Designing a minibinder against a Microvirga HPt domain-containing protein

The starting design is a helical minibinder of 84 residues that lays its second and third helices against a mostly helical face of an HPt domain-containing protein from Microvirga. All structures and binding outcomes here are computed predictions, and none comes from an experiment.

Target sequence: MKAELHEIATSGTAPSLAPSPLLVRVRAVMDTLDLDCRCRGKLDAALERFEALENRRQLRGLILDARHQAERIGALLELVGELDTVSTDETDLSVFQEIALLFEDIKAAATRGSEDMVRAAGLDLHGGQAA

Starting binder sequence: MSFSSSERKRILLFLALYLLRAASNVDDPDFRRRVRRMVDYFLRNLDRDPDPDIDFAFRLLRIQFAMLRRRIRRQREREERERE

Predicted starting complex, target first:
């Protein structure tokens, strides 16, 4: 148990693909210190817990932003409903430009939501799993 | 002269309430309902952290005002035809 925990802590100093920049610098400083095995093991465990909490906080932010983008799309689609009253005899041609702007806003919100989900998929929430 | 975030929110609310009142004169209940839903969206989202939500809300209001103007013109045209 002691040797396994020490090796896990030592071999686990490499950051995952999405670690906090602060945690990367903290682990680099730990590598320069002459700590005994027990102090290093306790510090490694504490940093892993902190990293997991930070990754969950980041994930929550990404989910909430994606929900916000979905709400934006819903509001935009309500305005696009004006298209139901447009026919080939339309006399106010500016309505086409206005609806085009609504679709551009939908595209932007969808892009932001997709980026949020790509980032969320890249977060390492499980600790110790190899990338 | 730029407006503060608080001043911009007050202007947004004034314009949203004006839009609601003006839309009450449109004889399309679906249009009136869509305007109300948009104002509800603005009220739910005014205090979000990013200022871009305020700019987004102003852009939607401008578009909704353009659509209101179109609706008023169409209603006048329809009323004119029905009198003939």
């Amino acid at each position: 148990m002691k040797a396994e925990l020490h090796e896990i802590a030592t071999s686990g100093t490499a950051p995952s693909l999405a670690p906090s920049p602060l945690l990367v610098r903290v682990r680099a400083v730990m590598d320069t210190l002459d700590l005994d095995c027990r102090c290093r093991g306790k510090l490694d465990a504490a940093l892993e817990r902190f990293e997991a909490l930070e990754n969950r906080r980041q994930l929550r932010g990404l989910i909430l932003d994606a929900r916000h983008q979905a709400e934006r799309i819903g509001a935009l689609l309500e305005l696009v409903g004006e298209l139901d009253t447009v026919s080939t005899d339309e006399t106010d041609l500016s309505v086409f430009q206005e609806i085009a702007l609504l679709f551009e806003d939908i595209k932007a919100a969808a892009t932001r939501g997709s980026e949020d989900m790509v980032r969320a998929a890249g977060l390492d929430l499980h600790g110790g799993q190899a990338a | 002269m730029s407006f503060s975030s608080s001043e911009r929110k007050r202007i947004l609310l004034f314009l949203a309430l004006y839009l609601l009142r003006a839309a009450s004169n449109v004889d399309d209940p679906d249009f009136r309902r869509r305007v109300r839903r948009m104002v509800d969206y603005f009220l739910r989202n005014l205090d979000r952290d990013p200022d871009p939500d305020i700019d987004f809300a102003f852009r939607l209001l401008r578009i909704q005002f353009a659509m209101l103007r179109r609706r008023i013109r169409r209603q006048r045209e329809r009323e004119e035809r029905e009198r003939e």

In the middle of the interface, binder M38, F56, L60 and I63 cover a hydrophobic patch formed by target L76, L79 and L102. Around it, binder arginines meet acidic side chains. On helix 2, R34, R37 and R48 pair with target E82, E78 and E71, respectively. On helix 3, R59 and R62 pair with target D105 and E98, while R70, R71, R73 and R74 gather near target E82, T85, E90 and D92.

Each variant is compared with the parent sequence, meaning the best design up to that point. Mutations are always in the binder, and target residues are marked as such.

1. What happens when F56Q and R70M are made together in helix 3? Result: The pair is predicted to destabilize the complex greatly and is dropped. In the parent sequence, F56 lies against target R72, L76 and D105, while R70 forms salt bridges with target E82 and E90 and hydrogen-bonds to target T85. The variant cannot be placed reliably, so the damage cannot be divided between the two.

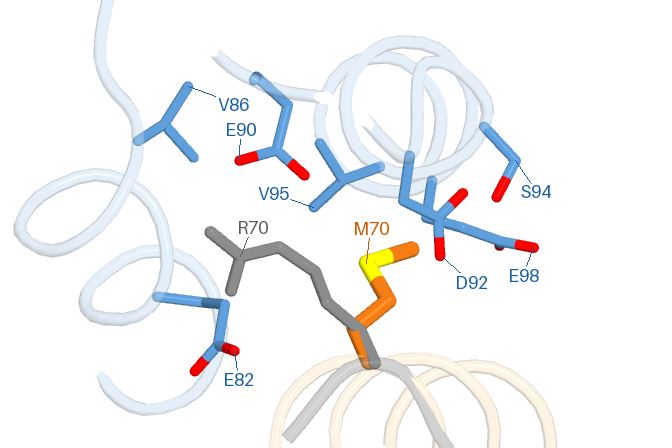
R70M near target E82, E90 and D92, with the variant overlaid on the earlier pose; in the close-ups, old side chains are gray, new ones orange and target residues blue. In every panel, a dashed line is a polar contact in that particular model; some don't hold up in repeat predictions, and the text doesn't count them.

2. How does A66R, in helix 3, fare? Result: The predicted effect is neutral, and alanine stays. Arginine keeps alanine's contact with target E98 and adds a salt bridge to it, while R70 loses touch with target D92. An extra charge pair does not guarantee a gain.

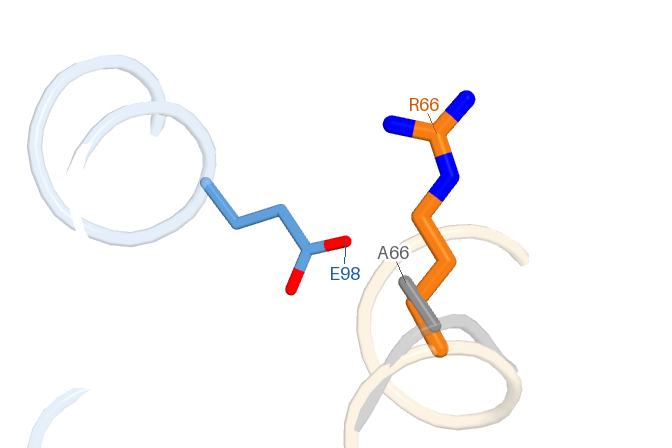
A66R beside target E98.

3. What do R37P and R48E do in helix 2? Result: This variant comes out far behind in the prediction and is set aside. R37 normally pairs with target E78, and R48 with target E71. No dependable pose emerges, but proline may disrupt the helix, and the new glutamate may repel target E71.

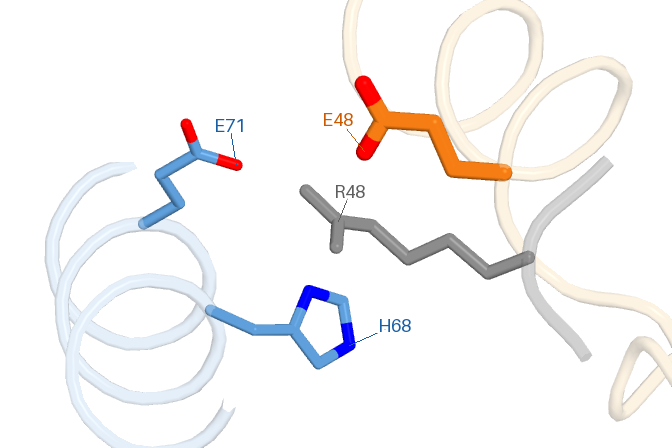
R48E near target H68 and E71, with the variant overlaid on the earlier pose.

4. What about R37Q alone? Result: The prediction is essentially unchanged, so the parent sequence stands. Glutamine only grazes target E78, but binder R33 takes over the salt bridge. That substitution may be why the charge at position 37 seems dispensable.

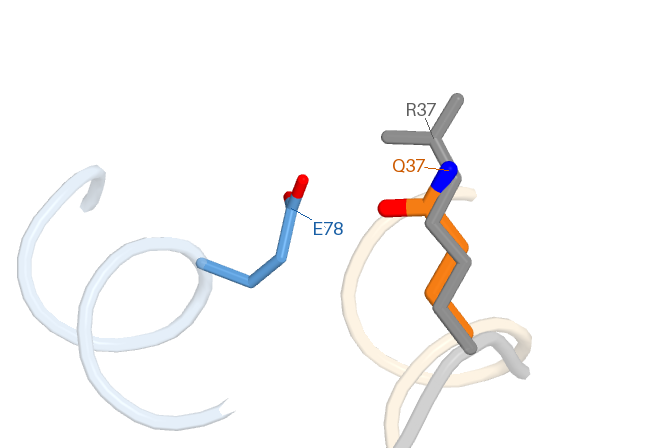
R37Q beside target E78.

5. How do R71L and R74L, late in helix 3, affect the complex? Result: The predicted effect is strongly negative, and neither is kept. L71 rests on target T85 instead of forming a salt bridge with target E82, and L74 cannot make arginine's hydrogen bonds to target T85. R70 also loses its bridge to target E82. This polar edge appears poorly suited to a pair of leucines.

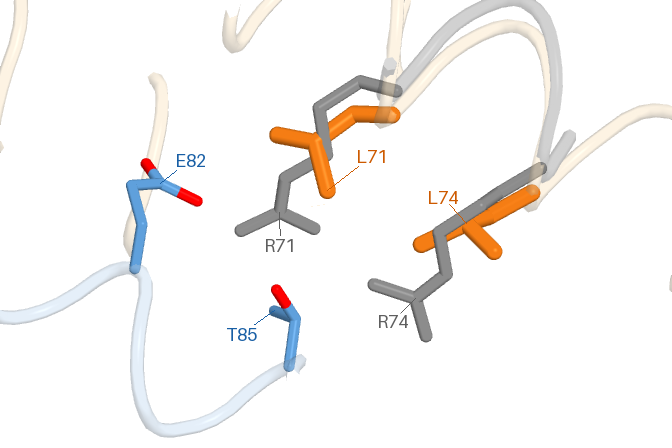
R71L and R74L near target E82 and T85.

6. What does F56Q do by itself? Result: It is predicted to destabilize the complex, and phenylalanine stays. Glutamine hydrogen-bonds to target R72 but no longer reaches target L76 or D105, and binder D53 loses its bonds to target H68 and R72. A polar contact seems a poor exchange for the ring's broad packing. The setback is smaller than in variant 1, suggesting that R70M adds harm there.

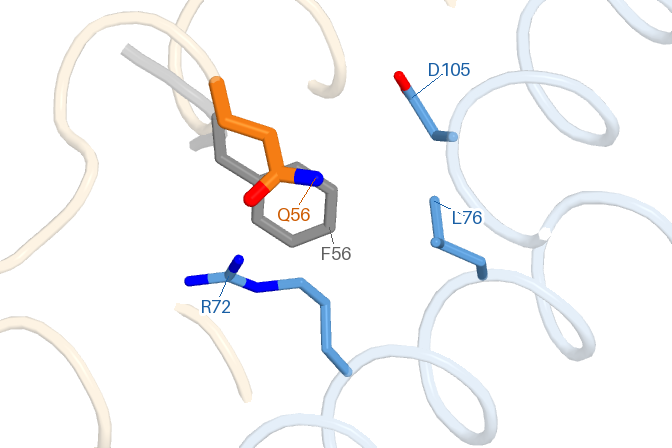
F56Q among target R72, L76 and D105.

7. What is the effect of R59P in helix 3? Result: The variant falls far behind in the prediction and is discarded. Arginine's salt bridge with target D105 is no longer possible, and the binder has no reliable placement. Proline also lacks the backbone NH a helix needs, so lost charge and distorted structure are both plausible causes.

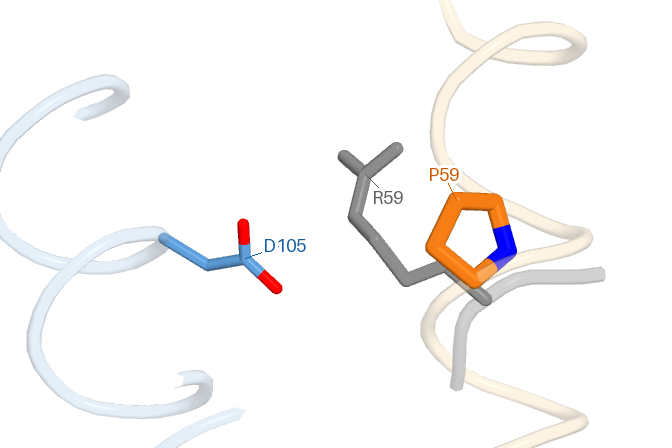
R59P near target D105.

8. How does A66K compare with the parent sequence? Result: It is predicted to stabilize the complex and is carried forward. Lysine lies along target E98, forms a salt bridge with it and hydrogen-bonds to target S94. Arginine makes the same bridge in variant 2 without a gain, so the bond to target S94, or the fit of lysine's smaller tip, may make the difference.

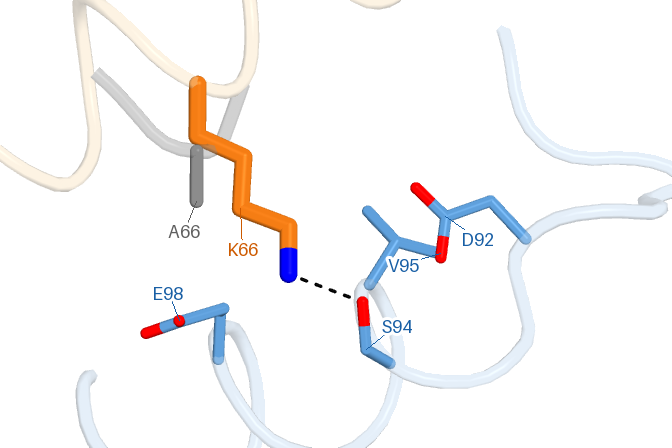
A66K among target D92, S94, V95 and E98.

9. What follows from L60V, I63T and R74S, all in helix 3? Result: The predicted effect is negative, and the set is dropped. V60 still touches target L79 but misses target L76. T63 hydrogen-bonds to target E98 but gives up target L79, and S74 loses arginine's bond to the backbone of target T85. Thinner cover of the leucine patch may contribute, though no mutation is isolated.

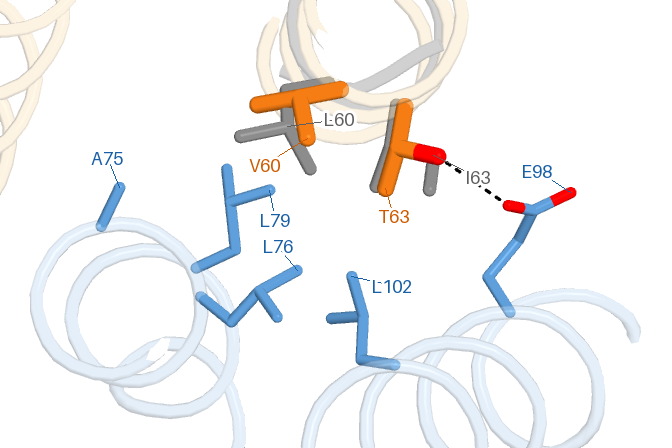
I63T and L60V near target L76, L79, E98 and L102.

10. What does M67R do in helix 3? Result: It comes out level in the prediction and is not adopted. Methionine touches target E82 and V95. Arginine forms salt bridges with target E82 and E98 and hydrogen-bonds to the backbone of target L79, but leaves target V95, while R34 loses its hold on target E78. The gains and losses may cancel.

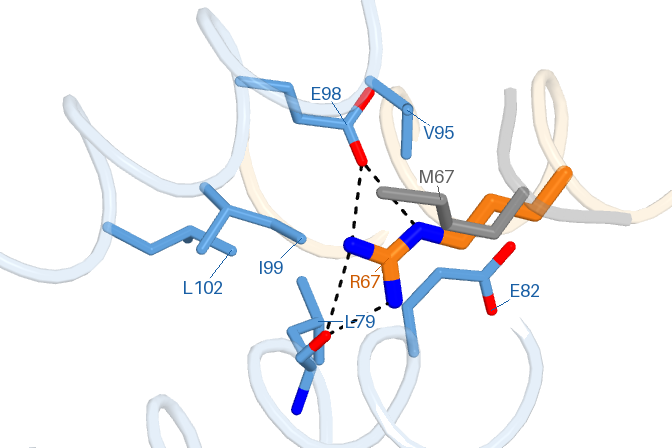
M67R among target L79, E82, V95 and E98.

11. How do R37N in helix 2 and R70S in helix 3 perform together? Result: They are predicted to destabilize the complex severely, and the parent sequence stands. N37 still touches target E78, without the salt bridge. S70 only brushes target E90, giving up arginine's salt bridge there and its contacts with target T85 and V95. Since position 37 tolerates glutamine, R70S is the likelier cause.

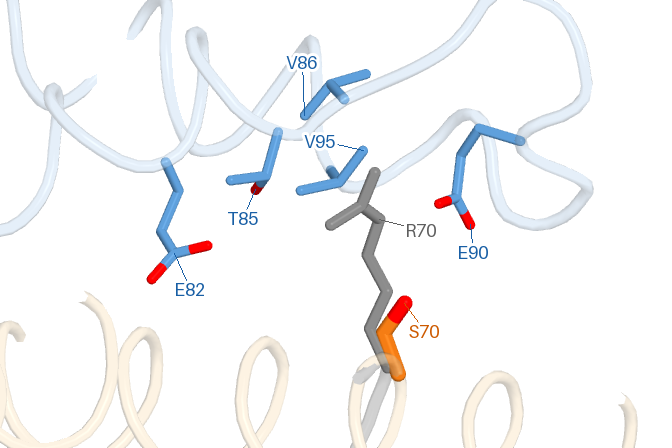
R70S near target E82, T85, E90 and V95.

12. What happens with R48Q in helix 2 plus R70A and R74E in helix 3? Result: The predicted effect is heavily negative, and all are rejected. The replaced arginines engage target H68 and E71 at one end of the site and target T85 and E90 at the other. The variant has no trustworthy pose. Removing positive charges and adding a negative one probably suits this acidic surface badly.

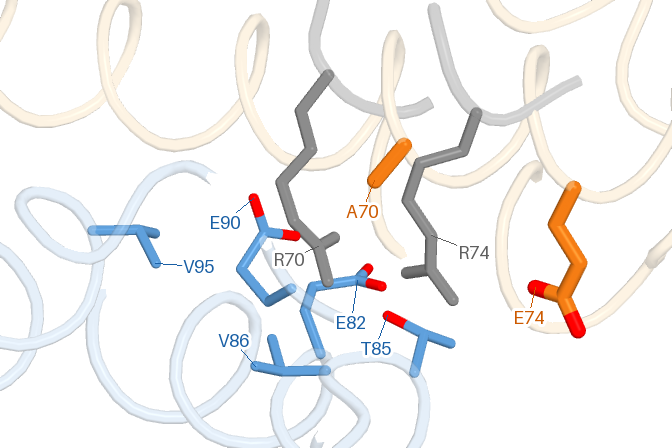
R70A and R74E near target E82, T85 and E90.

13. What do F31H and R37K bring to helix 2? Result: The variant comes out behind in the prediction and is not kept. K37 preserves arginine's packing and salt bridge with target E78, whereas H31 hardly reaches target E82, which phenylalanine touches in the parent sequence. R74 also loses its bond to target T85. The contacts point tentatively toward F31H.

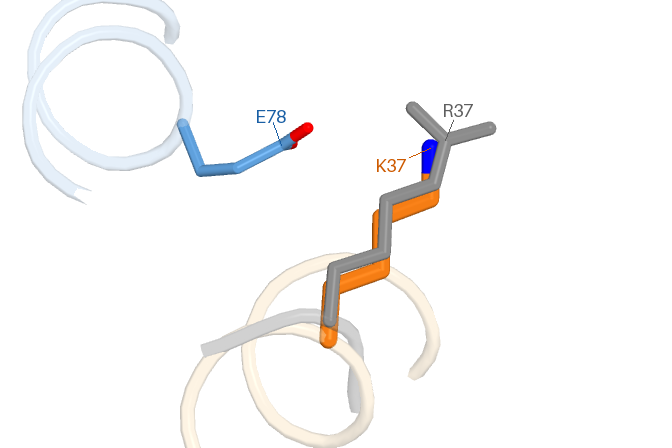
R37K beside target E78.

14. How do A57L and M67F, both in helix 3, fare? Result: The pair comes out ahead in the prediction and joins the parent sequence. F67 keeps methionine's contacts with target E82 and V95 and extends to target L79, E98 and L102. Its ring probably fills this partly hydrophobic hollow better than methionine or arginine. Position 57 makes no lasting target contact before or after, though an indirect contribution remains possible.

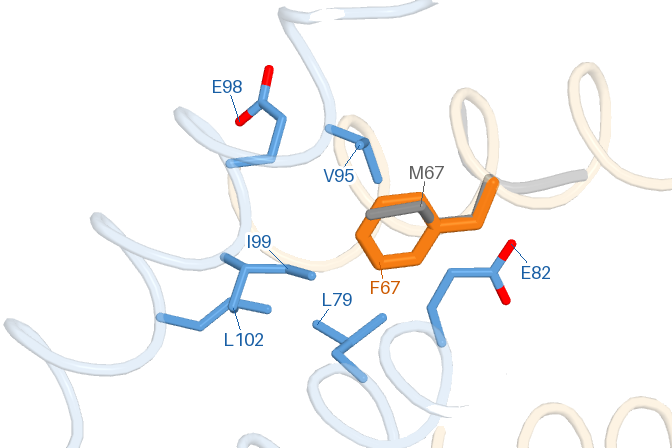
M67F among target L79, E82, V95, E98 and L102.

15. What is the combined effect of L13R, R37N and R71Q, one in each helix? Result: The predicted effect is positive, and all are carried forward. N37 trades arginine's salt bridge with target E78 for a hydrogen bond. Q71 likewise replaces a bridge with hydrogen bonds, to target E82 and T85, which leucine cannot offer in variant 5. Position 13 stays clear of the target, and L60 loses its packing on target L76 and L79. Neutral amides appear to suit these edges, but credit cannot be assigned individually.

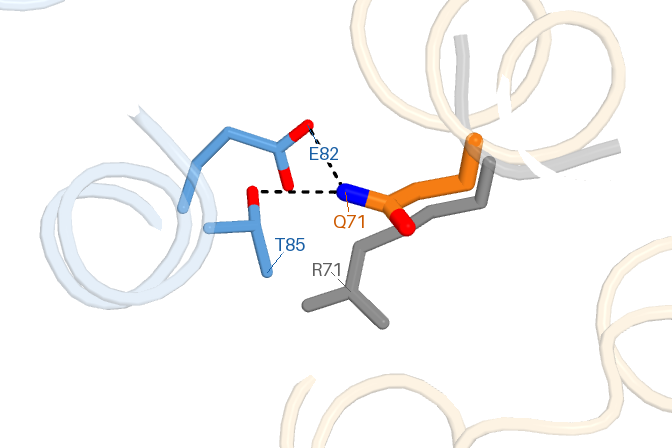
R71Q beside target E82 and T85.

16. What comes of A16S in helix 1 with M38V and N45Q in helix 2? Result: The prediction hardly moves, and the parent sequence is retained. V38 touches target E78 instead of target L79, Q45 only skims target E71, and position 16 remains out of contact. L60 returns to target L76 and L79 as I63 leaves the latter, so the packing seems merely redistributed.

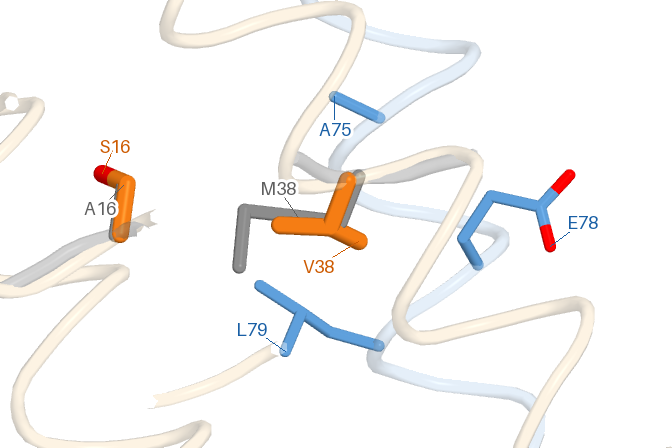
M38V and A16S, with target A75, E78 and L79.

17. How does K9T, in helix 1, affect the complex? Result: The predicted effect is neutral, and lysine stays. Neither side chain makes a sustained contact with the target, which probably explains why losing this charge matters little.

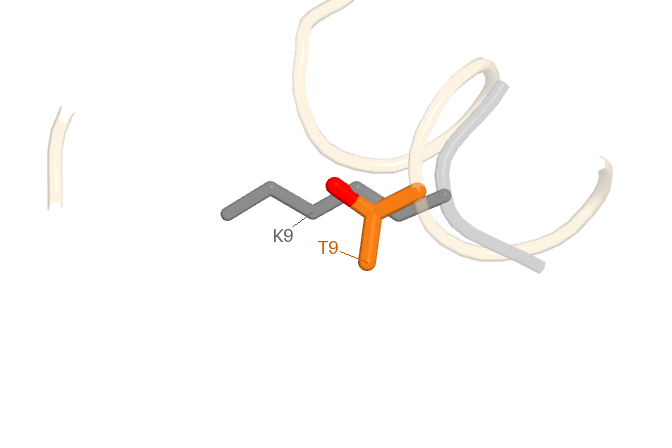
K9T, with no target residue close enough to draw.

18. What do S6A and R8Q do in helix 1? Result: The variant finishes level in the prediction and is not adopted. Both positions lie away from the target before and after. K66 loses its hydrogen bond to target S94 without evident cost, a caution against attributing the A66K gain to that bond alone.

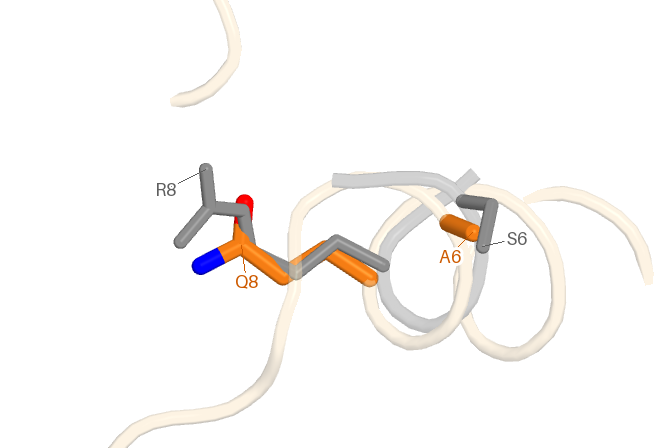
S6A and R8Q, with no target residue close enough to draw.

The best design overall is variant 15, which carries L13R, R37N, A57L, A66K, M67F and R71Q. It comes out far ahead of the starting design in the prediction, and its interface is modelled with confidence.

Final binder sequence: MSFSSSERKRILRFLALYLLRAASNVDDPDFRRRVRNMVDYFLRNLDRDPDPDIDFLFRLLRIQFKFLRRQIRRQREREERERE

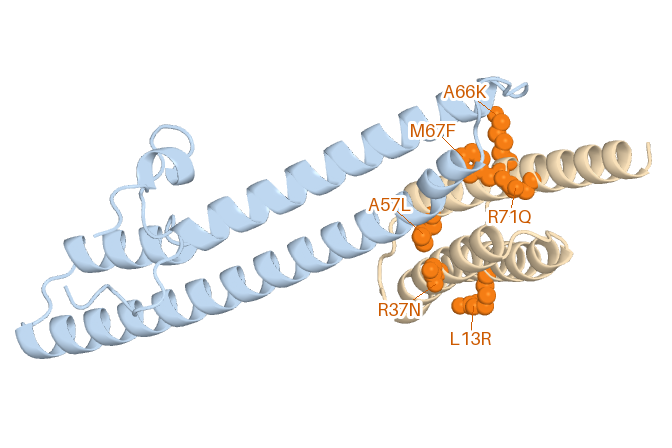
The whole final complex, with the target pale blue, the binder pale orange and side chains that differ from the start as orange spheres.

For this target, the predictions favor a hydrophobic center surrounded by basic and hydrogen-bonding side chains, mostly on helix 3. The center is best served by F56 over target R72 and L76, with I63 and F67 over target L79 and L102. From helix 2, M38 and Y41 add packing, though valine is tolerated at 38 in the combination tried.

At the rim, the predictions favor lysine at 66, reaching target S94 and E98, and arginine at 70, engaging target E82, T85 and E90. Every variant that replaces R70 is predicted to fare far worse, although each carries other mutations too. R34, R59, R62 and R73 keep their salt bridges with target E82, D105, E98 and D92, respectively. Positions 37 and 71 can take neutral amides that hydrogen-bond to the target's glutamates, and the helix 1 positions tried appear permissive.

The predictions argue against proline in the contacting helices, smaller or polar replacements in the hydrophobic center, leucines together at 71 and 74, and swapping rim arginines for glutamate. Extra arginine at 66 or 67 brings no predicted benefit despite new salt bridges, so a side chain's fit appears to matter alongside its charge.